User: What is the starting design, and how does it sit on its target?

The target is a HicB family antitoxin of a type II toxin-antitoxin system from a Candidatus Woesearchaeota archaeon, possibly just one domain: MAKELILTVIVKKEQGGYSSWCPELDVASQGDSVEEAKINLKEAVECHVETMVEQGDIDLLLDMLGITKEQLKKKFIIPESFSGTFDIALSI

The starting binder: SRRALNRLRRIVLRLIRFYRPYFTEDEFRRIFEAVADLDDLRKLRDLADIFNRAVRDGDYRDLGRELEAVLAQ

Predicted starting complex, target first:
């Protein structure tokens, strides 16, 4: 039975395309569109997690995600992550 | 696994192409050809991590040098 790991994606406009970033696992990707950058990031994150598991780096994976082995037993694993915005005054 | 290795190689080659403008012609050719034949999962992960750091920090100035250092190991 497959587990679901819920992760964050941040996409930024770059010169010549878009970059994407998964802050929980510090994995990055790219694309020619926002959607492509998200799809490519999902692929890169899946590969990153798979290679960590194959190389026995489970404890490191849990540490990066900020979750416990008990939380890993759940069907939906949601690392605690918070985002928001704030403003500054800009005197130009 | 071989599937993970082939997938990671493709991901890294795509990153090299995307960041093509940050390489000299000679750097690009050497790096792309070396990665295209690379069957070392640990090295492929190390190469991907260089890109991960570069994108996180918005700093691409040393891509060629860092990638070649991993490939020379």
């Amino acid at each position: 039975m497959a587990k679901e790991l819920i992760l964050t994606v941040i996409v930024k406009k770059e010169q010549g395309g878009y970059s994407s970033w998964c802050p929980e696992l510090d994995v990055a990707s790219q694309g020619d569109s926002v959607e492509e950058a998200k799809i490519n990031l999902k692929e890169a994150v899946e590969c990153h997690v798979e290679t960590m598991v194959e190389q026995g780096d489970i404890d490191l994976l849990l540490d990066m995600l900020g979750i416990t082995k008990e939380q890993l037993k759940k069907k939906f694993i949601i690392p605690e992550s918070f985002s928001g915005t704030f403003d500054i005054a800009l005197s130009i | 696994s071989r599937r993970a290795l082939n997938r990671l190689r493709r991901i890294v080659l795509r990153l090299i192409r995307f960041y093509r403008p940050y390489f000299t012609e000679d750097e690009f050719r050497r790096i792309f050809e070396a990665v295209a034949d690379l069957d070392d999962l640990r090295k492929l992960r190390d190469l991907a991590d260089i890109f991960n750091r570069a994108v996180r920090d918005g700093d691409y100035r040393d891509l060629g040098r860092e990638l070649e250092a991993v490939l020379a190991q």

Reply: It is a helical minibinder of 73 residues that the prediction cannot place reliably on the target. All structures and effects on binding here are computed, with no experiment behind them.

User: What happens with leucine in place of Phe18, in the binder's first helix?

Reply: Without a settled pose, Phe18 has no known partners. The design ranks worse than the start and also lacks a reliable placement, so contacts offer no explanation.

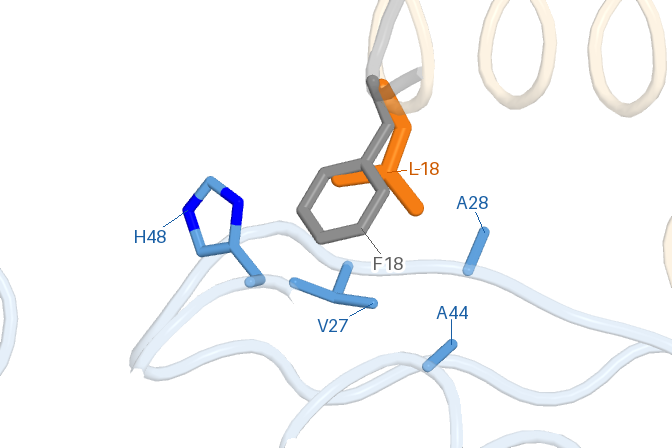
Leucine (orange) in place of Phe18 (gray, from the old binder laid onto the new pose), with target residues Val27, Ala28, Ala44 and His48 in blue. Dashes in these pictures mark polar contacts in a single prediction; the text counts only contacts that most of the models share.

User: And phenylalanine in place of Arg14, on the same helix?

Reply: Arg14's contacts are equally unknown. Trading its positive charge for an aromatic ring is expected to hurt, and the pose stays uncertain.

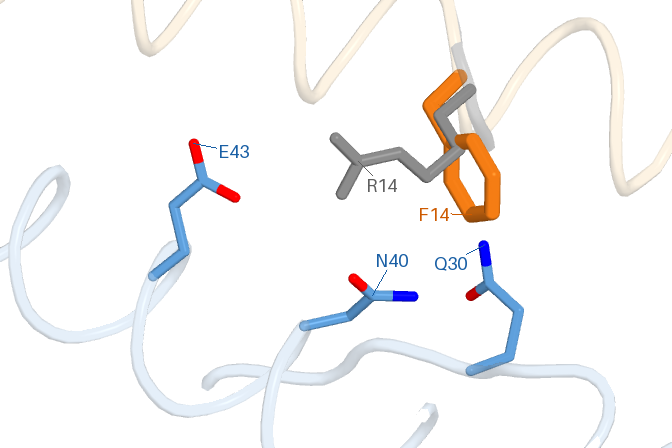
Phenylalanine in place of Arg14, with target Gln30, Asn40 and Glu43.

User: How about histidine in place of Arg7?

Reply: This first-helix arginine cannot be assigned a partner either. The design comes out behind in the prediction, with no dependable pose to show why.

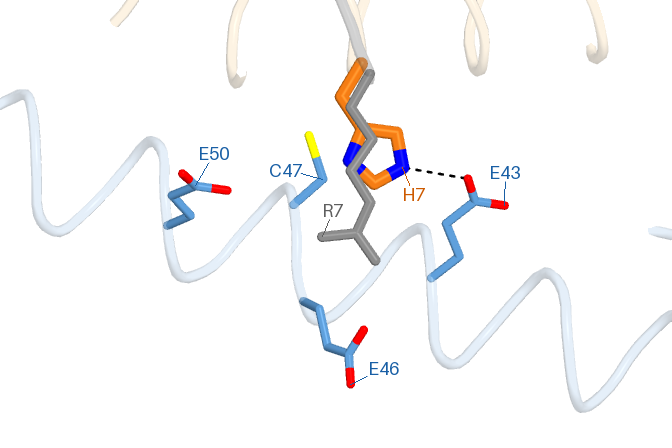
Histidine in place of Arg7, with target Glu43, Glu46, Cys47 and Glu50.

User: What about aspartate in place of Arg56, in the third helix?

Reply: What Arg56 touches is also unresolved. Reversing its charge is computed to be unfavorable. The binder remains unplaced, and the start is still the best design so far.

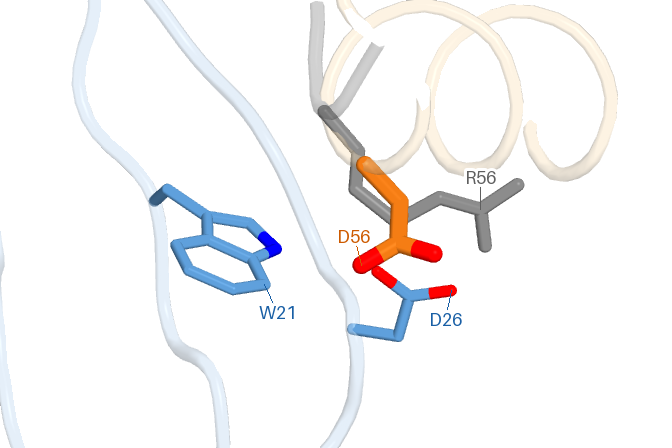
Aspartate in place of Arg56, with target Trp21 and Asp26.

User: Suppose it takes leucine in place of Ala4 together with aspartate in place of Glu33?

Reply: Ala4 is in the first helix and Glu33 in the second, neither with known contacts. The pair ranks better, and both edits are kept. A credible pose appears, with Leu4 against Cys47, Glu50, Thr51 and Glu54 on a target helix, while Asp33 makes no lasting contact. Leucine plausibly supplies a nonpolar anchor, though the two edits' effects cannot be separated.

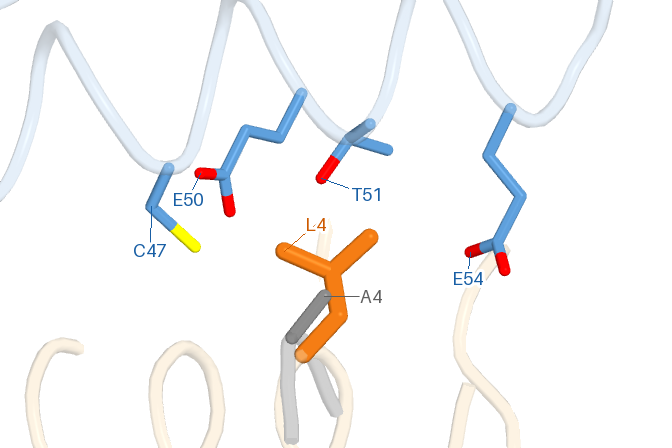
Leucine in place of Ala4, with target Cys47, Glu50, Thr51 and Glu54.

User: From there, what does serine in place of Arg10 do?

Reply: Arg10 forms a salt bridge from the first helix to the target's Glu43. The prediction is essentially unchanged, and the edit is not adopted. Serine has no steady partner, so the bridge seems dispensable, perhaps because the binder's Arg14 also pairs with Glu43.

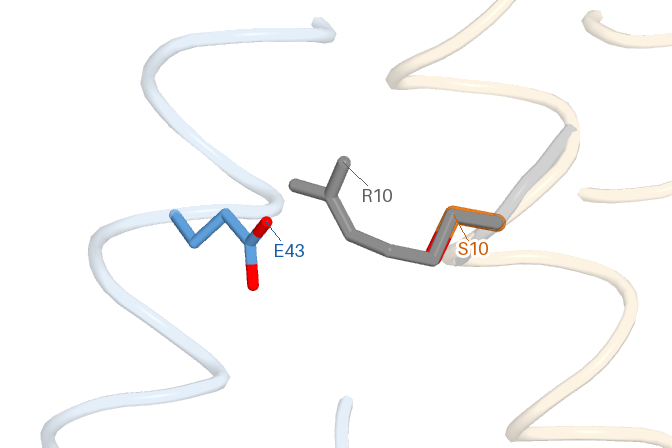
Serine in place of Arg10, with target Glu43.

User: What about leucine in place of Phe18 in this background?

Reply: Here Phe18 rests on Gly17 and Gln30 in the target's strands. The design ranks far worse than the best design so far, and the pose becomes unreliable. Glycine leaves backbone exposed, which a flat ring probably covers better than a branched leucine.

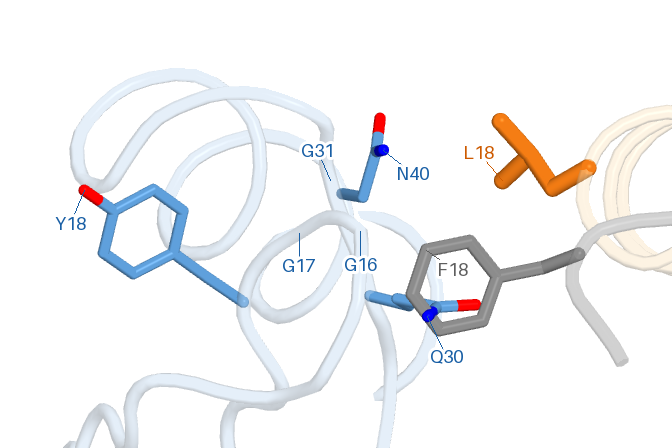
Leucine in place of Phe18, with target Gly17, Tyr18 and Gln30 among the residues drawn.

User: And glutamine in place of Leu4, along with histidine in place of Arg14?

Reply: Leu4 lies on the target's Cys47, Glu50, Thr51 and Glu54, while Arg14 leans on Gln30 and pairs with Glu43. Together the edits are predicted to diminish binding sharply, and the binder loses its defined placement. Giving up nonpolar packing, a salt bridge or both could be responsible.

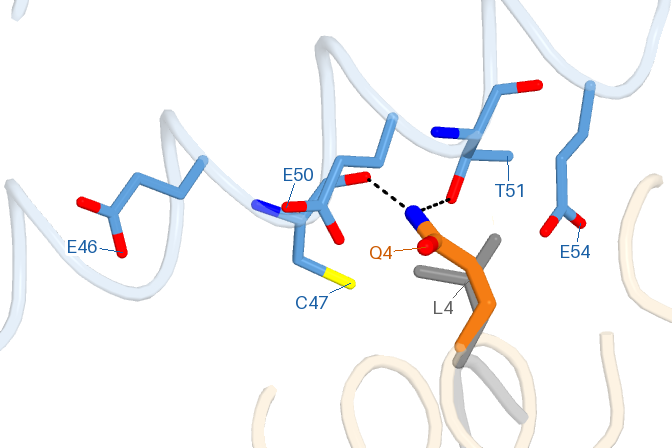
Glutamine in place of Leu4, with target Cys47, Glu50, Thr51 and Glu54 among the residues drawn.

User: What does phenylalanine in place of Tyr19 do?

Reply: Tyr19, in the first helix, only grazes the target's Glu14 and Ser19. Removing its hydroxyl is predicted to boost binding greatly, making this the best design so far. Phe19 itself holds no steady contact, but the binder's Leu15 now meets Ser29, its Tyr60 meets Glu14, and its Val55 forms a backbone hydrogen bond to Lys12. The gain looks indirect: a less polar ring may let the binder settle against the target's strands.

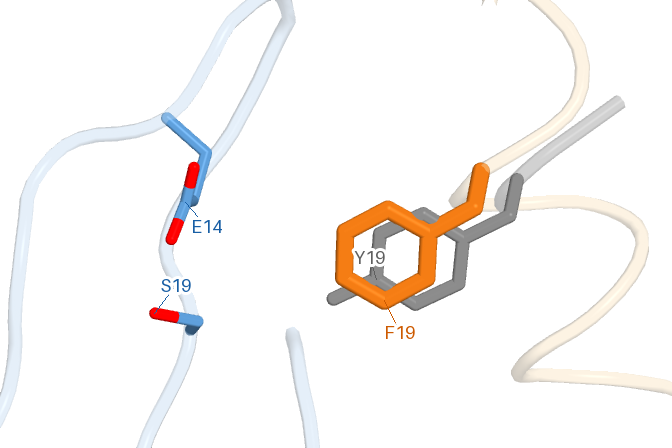
Phenylalanine in place of Tyr19, with target Glu14 and Ser19.

User: How does glutamine in place of Arg45 fare?

Reply: From the third helix, Arg45 packs against the target's Thr51 and Gln55, hydrogen-bonds to Gln55 and forms a salt bridge with Asp57. The design comes out behind in the prediction. Glutamine still touches Thr51 and finds a hydrogen bond to His48, which apparently cannot make up for the lost links to Gln55 and Asp57.

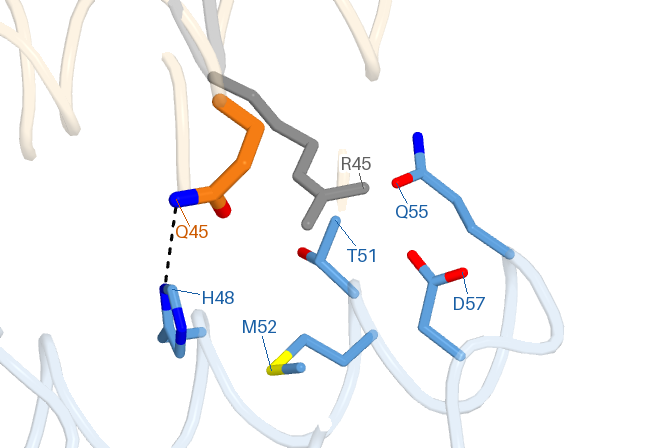
Glutamine in place of Arg45, with target His48, Thr51, Met52, Gln55 and Asp57.

User: And tyrosine in place of Arg45?

Reply: This replaces the same arginine, with its hold on Thr51, Gln55 and Asp57, and is computed to be strongly unfavorable. Tyrosine hydrogen-bonds to the target's His48 and packs against His48, Thr51 and Met52, while the binder's Arg42 picks up a hydrogen bond to Gln55. But the salt bridge disappears, and the binder's Leu15 and Tyr60 lose their packing on the strands. The ring may shift the binder as well as removing a useful charge.

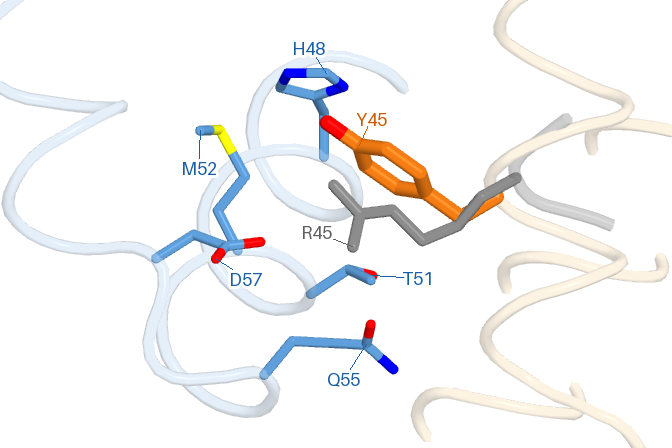
Tyrosine in place of Arg45, with target His48, Thr51, Met52, Gln55 and Asp57.

User: What about alanine in place of Leu8?

Reply: Leu8, in the first helix, presses on the target's Cys47. The edit is expected to help and is carried forward. Alanine only brushes Cys47, so added contact does not explain the gain; possibly leucine crowds this spot.

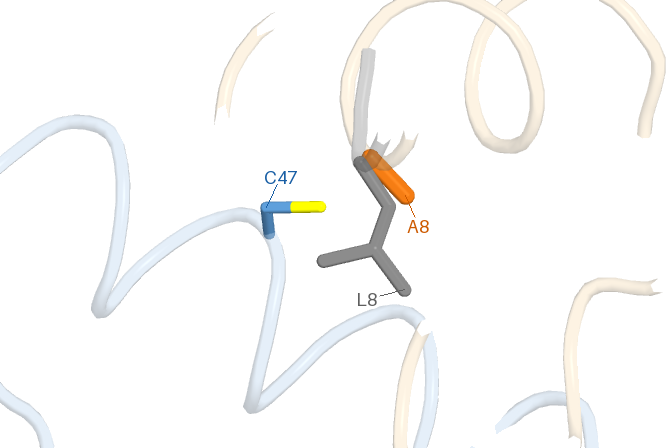
Alanine in place of Leu8, with target Cys47.

User: With that in, what does glutamine in place of Arg45 do?

Reply: Arg45 still touches the target's Thr51, hydrogen-bonds to Gln55 and pairs with Asp57. The design ranks worse. Glutamine packs against His48 and Thr51 and hydrogen-bonds to His48, but seems to lack the reach and charge for arginine's polar partners.

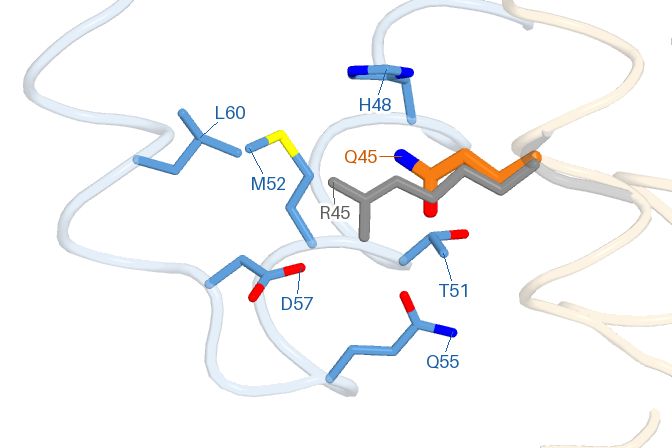
Glutamine in place of Arg45, with target His48, Thr51, Gln55 and Asp57 among the residues drawn.

User: How about leucine in place of Ala48?

Reply: Ala48 sits in the third helix without any regular target contact. The design comes out far behind in the prediction. Leucine finds no partner either, and the binder's Leu4 loses touch with the target's Cys47. The extra bulk may disturb how the binder's own helices fit together.

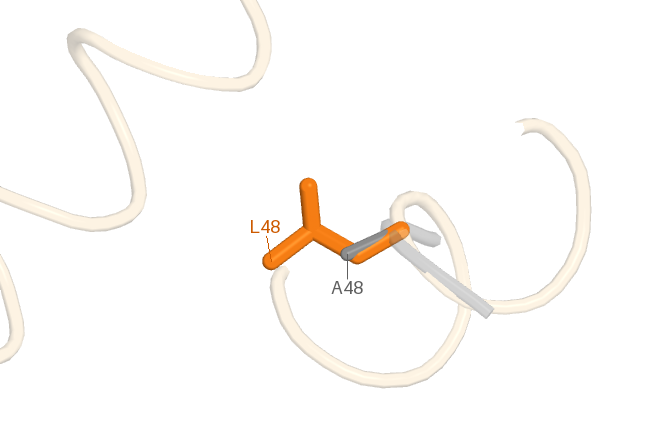
Leucine in place of Ala48, with no target residue near enough to draw.

User: And phenylalanine in place of Arg56?

Reply: Arg56 lies against the target's Trp21 and forms a salt bridge with Asp26. The edit is expected to hurt considerably. Phenylalanine keeps the Trp21 contact but loses the bridge. Elsewhere, the binder's Arg14 gains packing on Asn40, and its Phe18 parts from the target's Tyr18. Positive charge probably matters here, which also fits the earlier aspartate result.

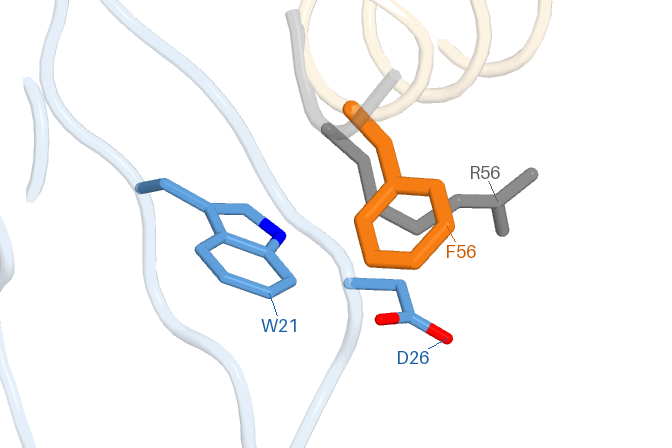
Phenylalanine in place of Arg56, with target Trp21 and Asp26.

User: What happens with serine in place of Arg45?

Reply: The arginine's partners remain the target's Thr51, Gln55 and Asp57. The swap is predicted to diminish binding. Serine keeps none of those contacts, presumably being too short, and like glutamine and tyrosine it has no charge to offer Asp57.

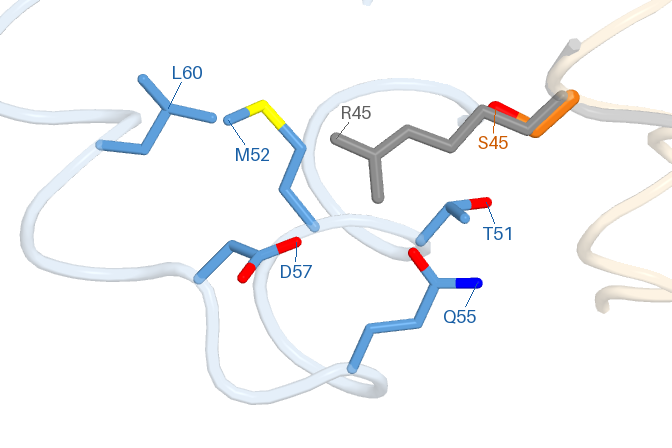
Serine in place of Arg45, with target Thr51, Gln55 and Asp57 among the residues drawn.

User: What about alanine in place of Asn52?

Reply: Asn52, in the third helix, hydrogen-bonds to the backbone of the target's Asp26 and Ala28 and packs against Asp26 and Val27. The design comes out ahead in the prediction, and the edit stays. Alanine keeps the packing without the hydrogen bonds, while the binder's Arg45 gains contact with Met52 and its Val55 with Ser19. A smaller side chain may allow a closer fit that outweighs those bonds.

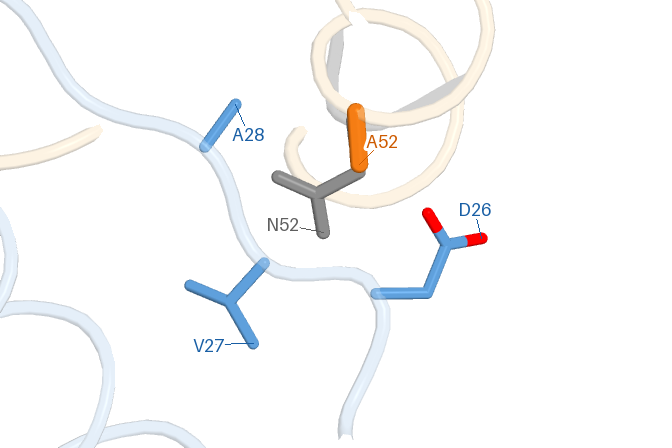
Alanine in place of Asn52, with target Asp26, Val27 and Ala28.

User: Which design is best overall?

Reply: That last one, which carries Leu4, Ala8, Phe19, Asp33 and Ala52. It ranks far better than the start and has a confidently predicted interface.

Its sequence is: SRRLLNRARRIVLRLIRFFRPYFTEDEFRRIFDAVADLDDLRKLRDLADIFARAVRDGDYRDLGRELEAVLAQ

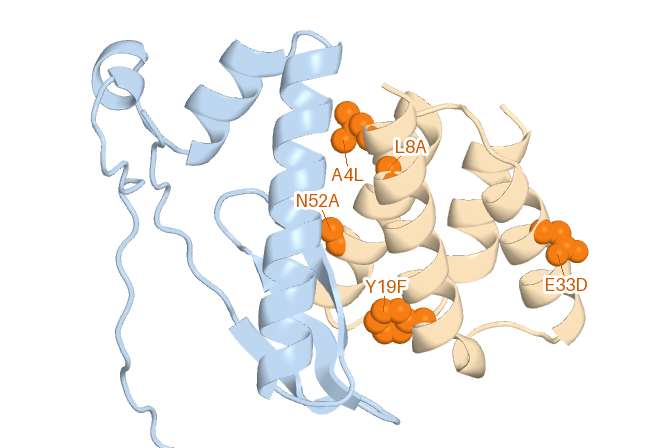
The final complex, with the target pale blue, the binder pale orange and side chains that differ from the start as orange spheres.

User: So what does this target want from a binder?

Reply: The predictions favor an interface carried by the binder's first and third helices. Along the first, nonpolar Leu4 and Ile11 lie against the target helix around Cys47, while Leu15 and the ring of Phe18 cover the strands at Ser29, Gly17 and Gln30. Arg10 and Arg14 pair with Glu43, though Arg10 appears replaceable.

Along the third, they favor long, positive side chains: Arg45 for the target's Gln55 and Asp57, joined there by Arg42, and Arg56 for Trp21 and Asp26. The binder's Val55 and nearby Tyr60 add hydrogen bonds to Lys12 and Glu14, although these residues, like Ile11, Leu15 and Arg42, are never varied.

They also favor small alanines at binder positions 8, 48 and 52, and phenylalanine over tyrosine at 19. The changes to avoid are adding bulk at those alanines, swapping the ring at 18 for leucine, and removing the positive charge at 45 or 56.